# Tuning a minibinder against a metal-responsive regulator

The target is a heavy metal-responsive transcriptional regulator from Gammaproteobacteria.

Target sequence: MQLKIGELAQKTHVSTATLRYYEQCGLLSQANRADNGYRYYPEEAVQQVEFIKKAQQLGFSLQDIQAILRIKQAGQQPCGVVKQILADKIAQVQAQLRHLQQLEAELLHYQAQWQQQETANLGGRICGLIEEVEVKF

Starting binder: GDDDEEDEEERRQQRKDFKEFANELMKEFKKLADAAENGENAFIAMARMKQIEKDFAFFLKVMAKNAESDEDLKLARELKKEFEELVEDWKSR

Backbone model:
């Protein structure tokens, strides 16, 4: 089964400009010209575009996706690279969670400390509570 | 000759496709910036904006690698500047 670019765009819900860009950077198989002069994409193009869309939903960059598809085009199994990229993204999310948890703990620490502190006239200071925070390295 | 005119038409079409793709990325960036400013999903929107920055940088590299004329390079520089202004506008919010 072969598709014109408009049919591929409709099936995959991406613009024809996006499909042409994907073709030019090797993310999508190049169209073949038929005897009637129209350009046709093989049915595997639907699967290629759907793969790109799913990978983007998981946070893969177009550069990541290009690297994956190049491995597949070379006749190799890209699943090892995919698993590595996924693991790296999970580690990045986990690091962000740890930083937010640390910030929460610091804020709770100062909240408890400030509840014990009576308000005083500090003169020209903006706020003594914040100004007395110790910067950690 | 006829081959030269076909090559120029293909290059014009390629520039049109690149510009349209870039505009789609910038439109999505604007939409996410508005969502981040006004929505409860700001963290997710900002993460996707970072992904668009990476994809736009990659797109500019593809344009530069495929450039065959001064017109191609001029378009790449114009799109780069346009996107950089969009990012700076968001950071100023």
């Amino acid at each position: 089964m072969q598709l014109k670019i408009g049919e591929l765009a409709q099936k995959t819900h991406v613009s024809t400009a996006t499909l042409r860009y994907y073709e030019q950077c090797g993310l999508l198989s190049q169209a073949n010209r038929a005897d009637n002069g129209y350009r046709y994409y093989p049915e595997e193009a639907v699967q290629q575009v759907e793969f790109i869309k799913k990978a983007q939903q998981l946070g893969f960059s177009l550069q990541d996706i290009q690297a994956i598809l190049r491995i597949k085009q070379a006749g190799q199994q890209p699943c090892g690279v995919v698993k590595q990229i996924l693991a790296d993204k999970i580690a990045q999310v986990q690091a962000q969670l740890r930083h937010l948890q640390q910030l929460e703990a610091e804020l709770l620490h100062y909240q408890a400390q400030w509840q014990q502190q009576e308000t005083a006239n500090l003169g020209g200071r903006i706020c003594g509570l914040i100004e007395e925070v110790e910067v950690k390295f | 000759g006829d081959d030269d005119e076909e090559d120029e038409e293909e290059r014009r079409q390629q520039r049109k496709d690149f510009k349209e793709f870039a505009n789609e990325l910038m439109k999505e960036f604007k939409k996410l910036a508005d969502a981040a400013e006004n929505g409860e999903n700001a963290f997710i929107a900002m993460a996707r904006m970072k992904q668009i920055e990476k994809d736009f940088a990659f797109f500019l590299k593809v344009m530069a690698k495929n450039a065959e004329s001064d017109e191609d390079l001029k378009l790449a520089r114009e799109l780069k500047k346009e996107f950089e202004e969009l990012v700076e506008d968001w950071k100023s919010r």

All structures and outcomes here are computed rather than measured, so real binding may differ.

## 1. p.Glu85Ala

Does the binder edit p.Glu85Ala sacrifice binding strength?

Result: No, predicted strength is preserved. Position 85, in the binder's third helix, makes no lasting contact with the target as either residue. With nothing gained, the starting design remains the incumbent, the best so far and the base for the next mutant.

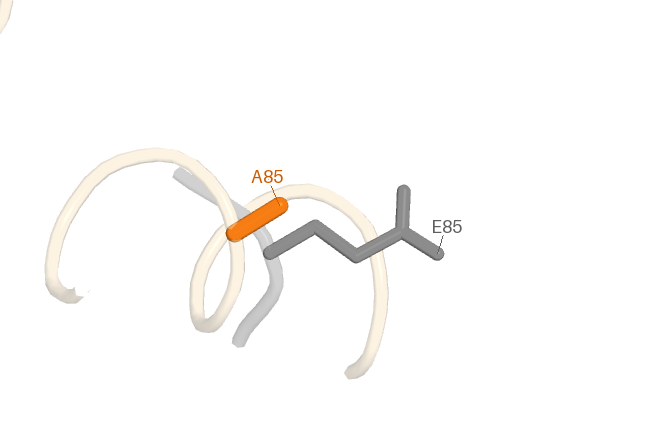
The binder edit p.Glu85Ala, old side chain gray and new orange; target residues, otherwise blue, are too distant to appear. These views use one predicted model apiece and draw its polar contacts as dashes; only those that persist from model to model count as bonds in the text.

## 2. p.Gln14Asn + p.Phe58Ile

Would p.Gln14Asn + p.Phe58Ile help or hurt the interaction?

Result: Hurt, and badly, in the prediction. In the incumbent, first-helix Gln14 hydrogen-bonds to target Gln24, while second-helix Phe58 rests against target Leu62, Gln63 and Gln66. The mutant cannot be placed reliably on the target, so its contacts cannot assign blame. Both edits are dropped.

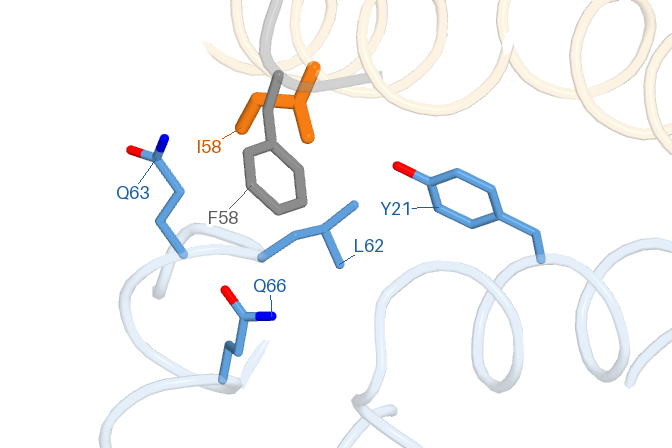
The p.Phe58Ile edit beside target Tyr21, Leu62, Gln63 and Gln66.

## 3. p.Phe18Gln + p.Gln51Asp

Does p.Phe18Gln + p.Gln51Asp weaken the interaction?

Result: Yes, the modelled interaction weakens greatly. The binder's first-helix Phe18 lies against target Tyr21 and Gln24, whereas glutamine only grazes Gln24. Its second-helix Gln51 hydrogen-bonds to the backbone of target Gln56 and Phe60; aspartate, shorter and unable to donate a hydrogen bond, loses both links. Either change could matter, and neither is kept.

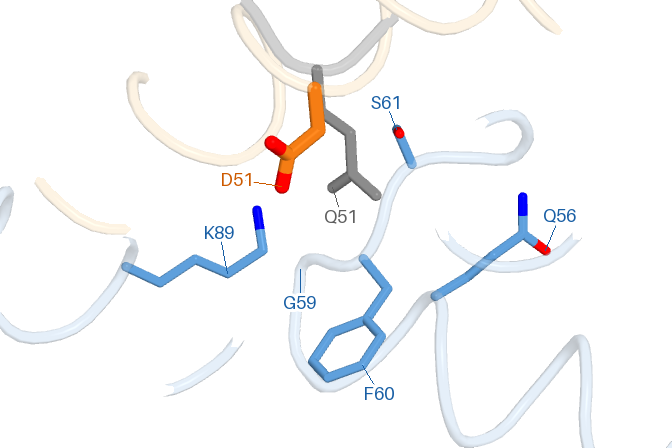
The p.Gln51Asp edit with target Gln56, Gly59, Phe60, Ser61 and Lys89.

## 4. p.Ala42Val

What is the verdict on p.Ala42Val: tighter, looser or the same binding?

Result: About the same, as computed. Neither side chain at this second-helix position engages the target steadily. Binder Gln14 loses its packing against target Gln24 at no evident cost. The incumbent stays.

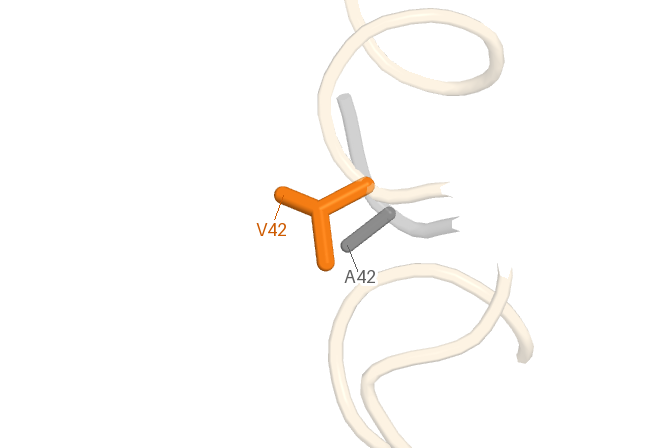
The p.Ala42Val edit, with no target residue near enough to draw.

## 5. p.Gln14Asn + p.Phe59Leu

Is it true that p.Gln14Asn + p.Phe59Leu would leave binding unaffected?

Result: No, binding is predicted to rise, and this mutant becomes the incumbent. Binder Asn14 keeps the hydrogen bond to target Gln24, and second-helix Leu59 still meets target Tyr21. Binder Phe21 now reaches target Leu62, and binder Phe58 reaches target Cys25.

The smaller leucine may let these rings settle closer, though neither edit is tested alone. Since Asn14 is tolerated here, p.Phe58Ile looks the likelier cause of mutant 2's decline.

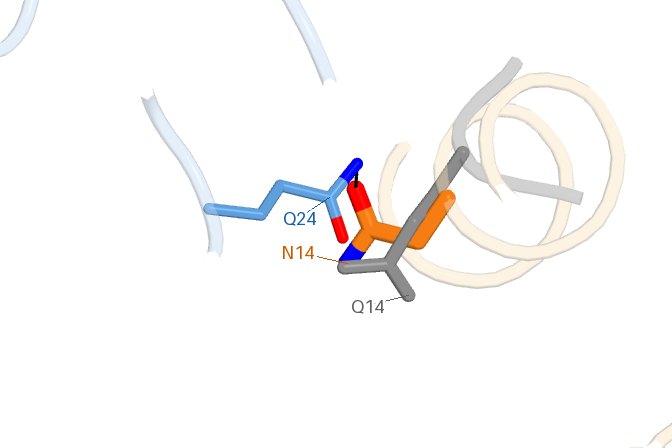
The p.Gln14Asn edit next to target Gln24.

## 6. p.Glu20Tyr

Does p.Glu20Tyr sacrifice binding strength?

Result: Yes, predicted strength falls. In the first helix, tyrosine keeps glutamate's contact with target Ala17 and adds target Ser15, but binder Glu24 loses its hydrogen bonds to target Ser15 and Thr18. The ring probably crowds out this neighbour, one helical turn away. The binder keeps Glu20.

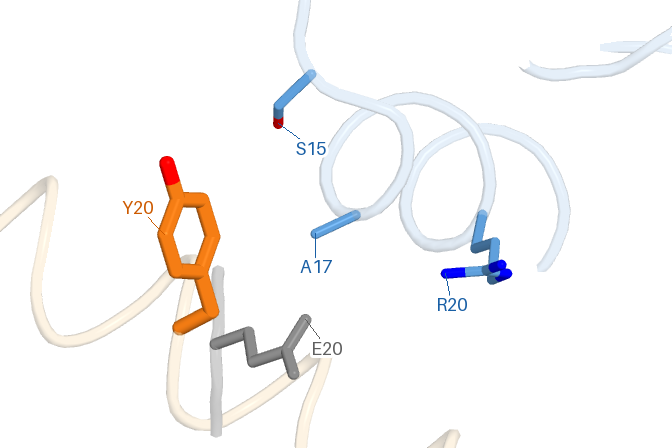
The p.Glu20Tyr edit with target Ser15, Ala17 and Arg20.

## 7. p.Asp55Glu

Would p.Asp55Glu help or hurt the interaction?

Result: It is expected to hurt. Asp55, in the binder's second helix, sits against target Leu62 and hydrogen-bonds to its backbone. Glutamate bonds to target Gln56 instead, and binder Phe21 also parts from Leu62. The charge is unchanged, so the extra length is the likely problem. Aspartate stays.

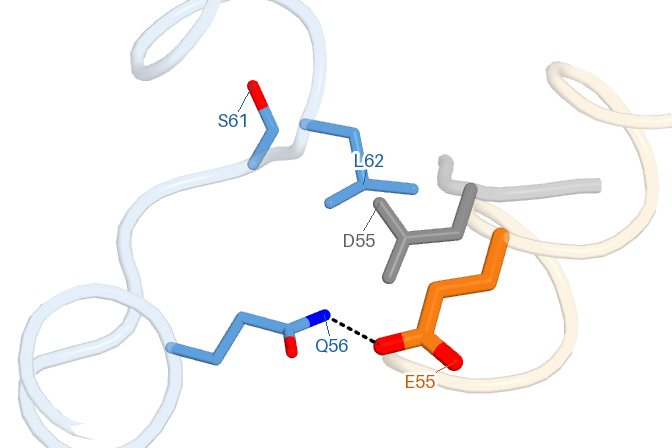
The p.Asp55Glu edit with target Gln56, Ser61 and Leu62.

## 8. p.Gln51Phe

Does p.Gln51Phe weaken the interaction?

Result: Yes, the predicted interaction weakens sharply. Phenylalanine still touches target Gly59, but its ring cannot replace glutamine's hydrogen bonds to the backbone of target Gln56 and Phe60. This stretch of backbone appears to need a polar partner, and the edit is discarded.

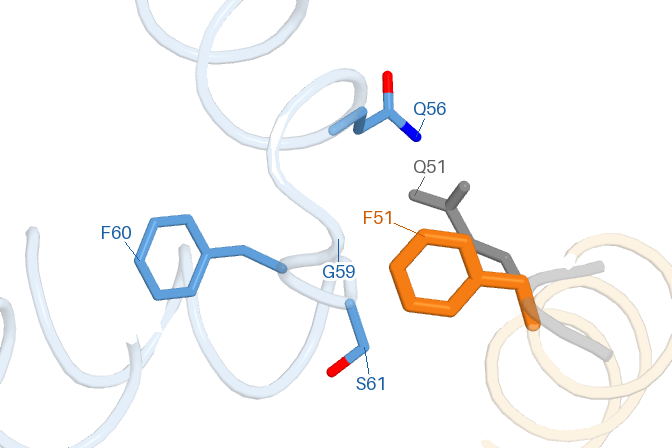
The p.Gln51Phe edit among target Gln56, Gly59, Phe60 and Ser61.

## 9. p.Gln51Ser

Is binding with p.Gln51Ser tighter, looser or the same?

Result: Looser in the model, though the drop is smaller than with phenylalanine. Serine only brushes target Gly59, Phe60 and Ser61, making neither backbone bond. Polarity apparently needs glutamine's reach to be useful here, so the binder retains Gln51.

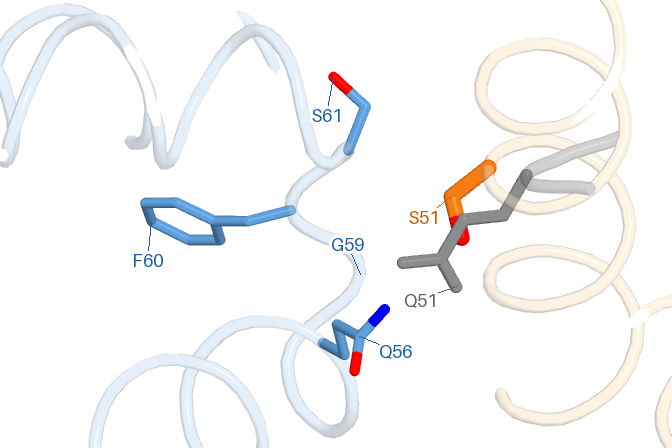
The p.Gln51Ser edit among target Gln56, Gly59, Phe60 and Ser61.

## 10. p.Leu59Val

Is it true that p.Leu59Val would leave binding unaffected?

Result: No, computed binding drops steeply. Both residues contact target Tyr21, so the contacts do not explain the loss. Valine is shorter and branches near the backbone, which may suit both the space and the helix less well. Leucine is kept.

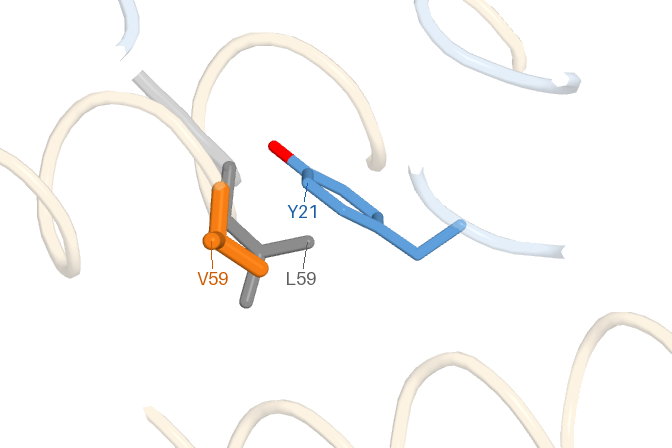
The p.Leu59Val edit beside target Tyr21.

## 11. p.Phe58Thr + p.Lys61Gln

Does p.Phe58Thr + p.Lys61Gln sacrifice binding strength?

Result: Yes, much of the predicted strength is sacrificed. In the incumbent's second helix, Phe58 touches target Cys25, Leu62, Gln63 and Gln66, while Lys61 merely skims target Gln63. As with mutant 2, no dependable bound arrangement emerges. Removing the ring is the shared suspect, although each mutant carries a second edit. The incumbent stands.

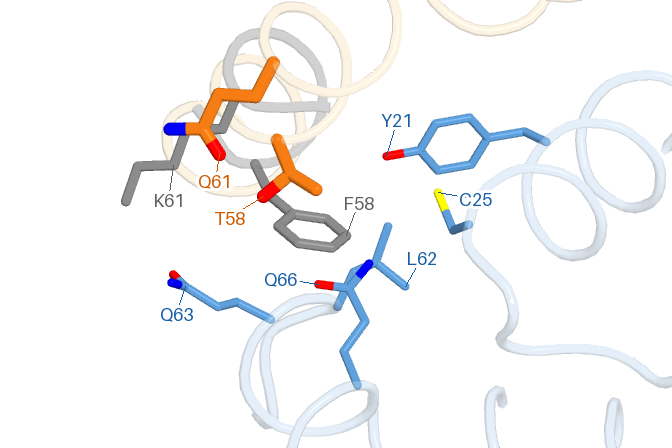
The edits p.Phe58Thr + p.Lys61Gln with target Tyr21, Cys25, Leu62, Gln63 and Gln66.

## 12. p.Phe18Arg + p.Leu59Phe

Would p.Phe18Arg + p.Leu59Phe help or hurt the interaction?

Result: Hurt, by a large predicted margin. Binder Arg18 hydrogen-bonds to target Gln24 but gives up the ring's packing against target Tyr21 and Gln24. The restored Phe59 still meets Tyr21, while binder Phe21 loses target Leu62. The two edits' effects cannot be separated, and both are rejected.

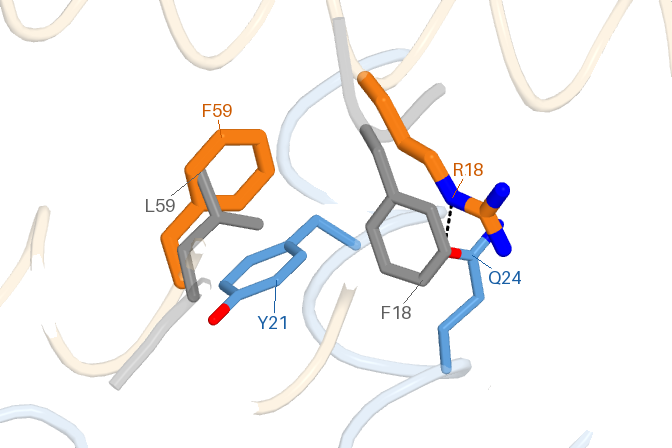
The edits p.Phe18Arg + p.Leu59Phe with target Tyr21 and Gln24.

## 13. p.Gln13Glu + p.Leu59Phe

Does p.Gln13Glu + p.Leu59Phe weaken the interaction?

Result: Yes, it weakens in the model. The binder's first-helix Gln13 hardly reaches target Arg20, whereas glutamate forms a salt bridge with target Arg33. Yet with Phe59 back against target Tyr21, binder Phe21 again loses target Leu62. The repetition suggests that leucine at 59 permits that contact. Neither edit is adopted.

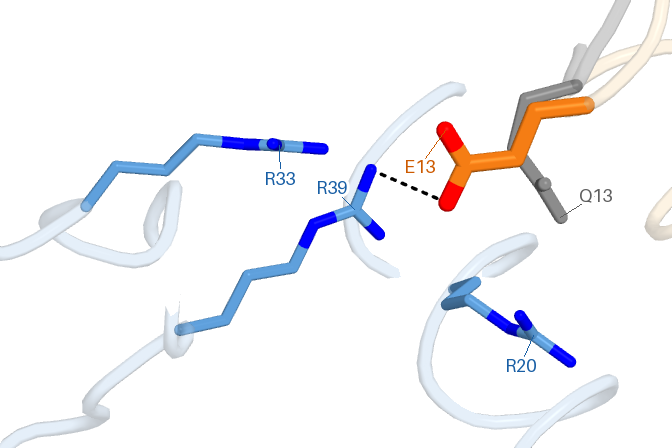
The p.Gln13Glu edit with target Arg20, Arg33 and Arg39.

## 14. p.Phe21Gln + p.Glu24Ile

What is the verdict on p.Phe21Gln + p.Glu24Ile: tighter, looser or the same?

Result: Looser, by prediction. In the binder's first helix, Phe21 spans target Thr18, Tyr21 and Leu62; glutamine keeps Tyr21 and hydrogen-bonds to Thr18 but misses Leu62. The nonpolar Ile24 cannot reproduce glutamate's hydrogen bonds to target Ser15 and Thr18. Both losses may contribute, and the incumbent holds.

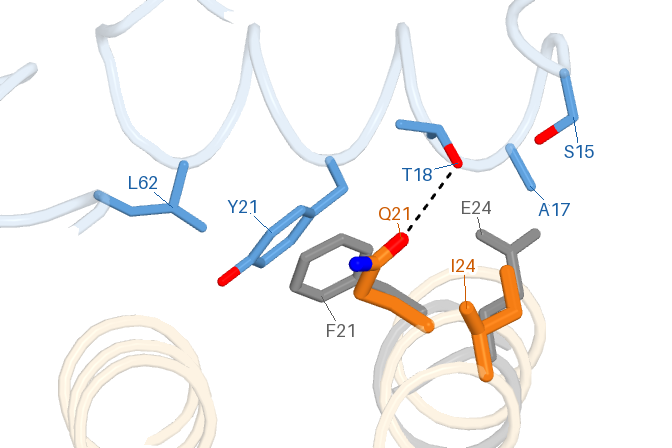
The edits p.Phe21Gln + p.Glu24Ile with target Ser15, Ala17, Thr18, Tyr21 and Leu62.

## 15. p.Val62Phe

Is it true that p.Val62Phe would leave binding unaffected?

Result: No, binding is expected to rise, making this mutant the incumbent. Val62, in the binder's second helix, contacts target Tyr21 and Cys25, while phenylalanine lies against target Gln24 and Cys25. The larger ring plausibly covers this part of the target helix better. Binder Lys65 also no longer sits near target Arg70, which may ease repulsion, though mutants 3, 7 and 9 share that change and still fare worse.

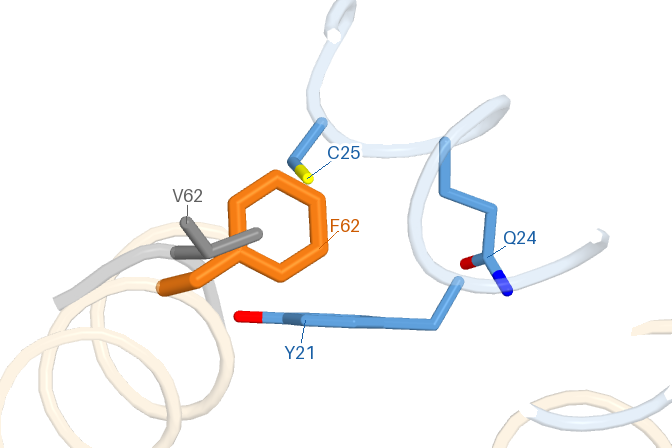
The p.Val62Phe edit with target Tyr21, Gln24 and Cys25.

## 16. p.Asp17Ser + p.Glu20Phe

Does p.Asp17Ser + p.Glu20Phe sacrifice binding strength?

Result: Yes, modelled strength falls heavily. Serine at first-helix position 17 keeps target Ala17 but forfeits aspartate's salt bridge to target Arg20. Binder Phe20 touches target Ser15 and Ala17, as tyrosine does in mutant 6, and binder Glu24 again loses its hydrogen bonds. New salt bridges from binder Glu10 to target Arg33 and Arg39 evidently do not compensate. Both edits are dropped.

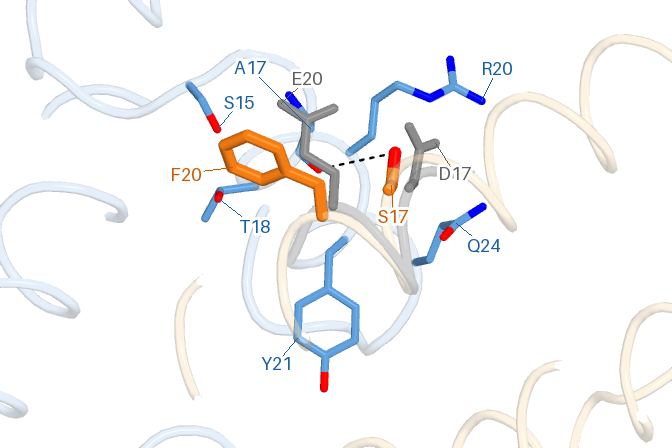
The edits p.Asp17Ser + p.Glu20Phe with target Ser15, Ala17, Thr18, Arg20, Tyr21 and Gln24.

## 17. p.Gln13Asn + p.Asp17Glu

Would p.Gln13Asn + p.Asp17Glu help or hurt the interaction?

Result: Hurt, as computed. Binder Asn13 has no lasting target contact, and Glu17 keeps the salt bridge to target Arg20 but leaves target Ala17. Binder Asn14 loses its hydrogen bond to target Gln24, and binder Phe21 loses target Leu62. The longer acid may nudge the helix, though the pairing leaves that uncertain. The incumbent remains.

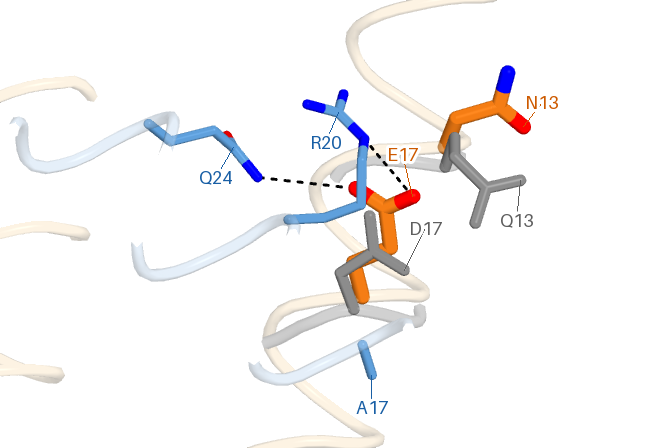
The edits p.Gln13Asn + p.Asp17Glu with target Ala17, Arg20 and Gln24.

## 18. p.Phe18Asn

Does p.Phe18Asn weaken the interaction?

Result: No, the predicted interaction is essentially unaffected. Asparagine trades the ring's packing against target Tyr21 and Gln24 for a hydrogen bond to Gln24. Binder Asn14 switches its bond from Gln24 to target Arg20, and binder Glu10 gains salt bridges to target Arg33 and Arg39. Gains and losses seem to balance, and the edit is not carried forward.

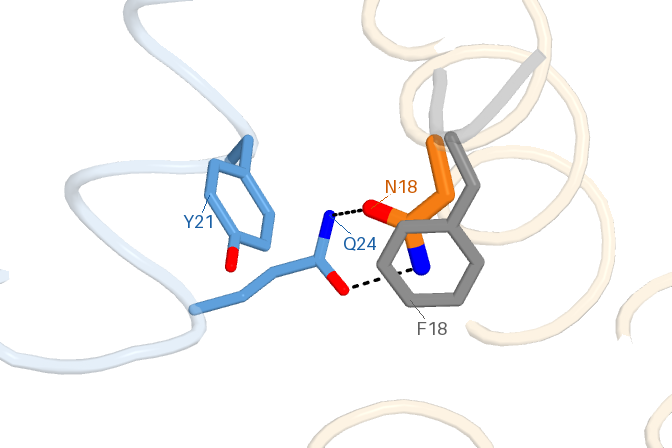
The p.Phe18Asn edit beside target Tyr21 and Gln24.

## The final design and what the target favors

The best design carries p.Gln14Asn + p.Phe59Leu + p.Val62Phe. It is predicted to bind far better than the start, with a confidently modelled interface.

Final binder: GDDDEEDEEERRQNRKDFKEFANELMKEFKKLADAAENGENAFIAMARMKQIEKDFAFLLKFMAKNAESDEDLKLARELKKEFEELVEDWKSR

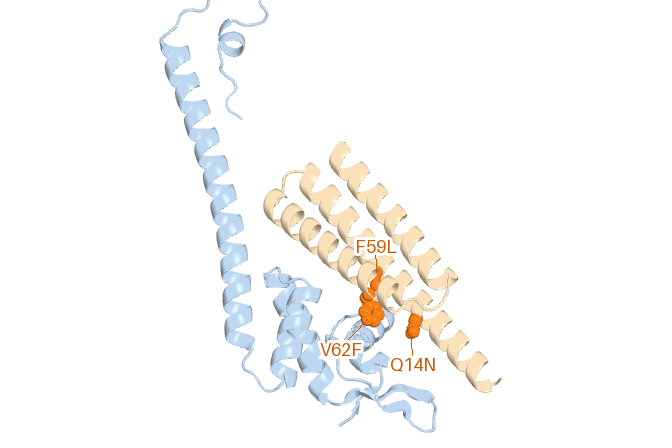
The whole final complex, target pale blue and binder pale orange, with side chains that differ from the start as orange spheres.

The predictions favor a nonpolar cluster over target Tyr21, Cys25 and Leu62, built from phenylalanines at binder positions 21, 58 and 62 and leucine at 59. Shape appears to matter: phenylalanine improves on valine at 62, and leucine does far better than valine at 59.

Around that cluster, they favor polar side chains of matching length. Binder Gln51 and Asp55 bond to the target backbone at Gln56, Phe60 and Leu62. Binder Asp17 pairs with target Arg20, binder Glu24 with target Ser15 and Thr18, and an amide at 14 with target Gln24. Binder position 18 accepts phenylalanine or asparagine, and the edits at 42 and 85, away from the interface, change little.

The predictions argue against aromatic rings at binder position 20, a longer acid at 55, replacing Gln51 and, judging from paired edits, removing the rings at 21 or 58. They favor preserving these central contacts over adding salt bridges to target Arg33 or Arg39.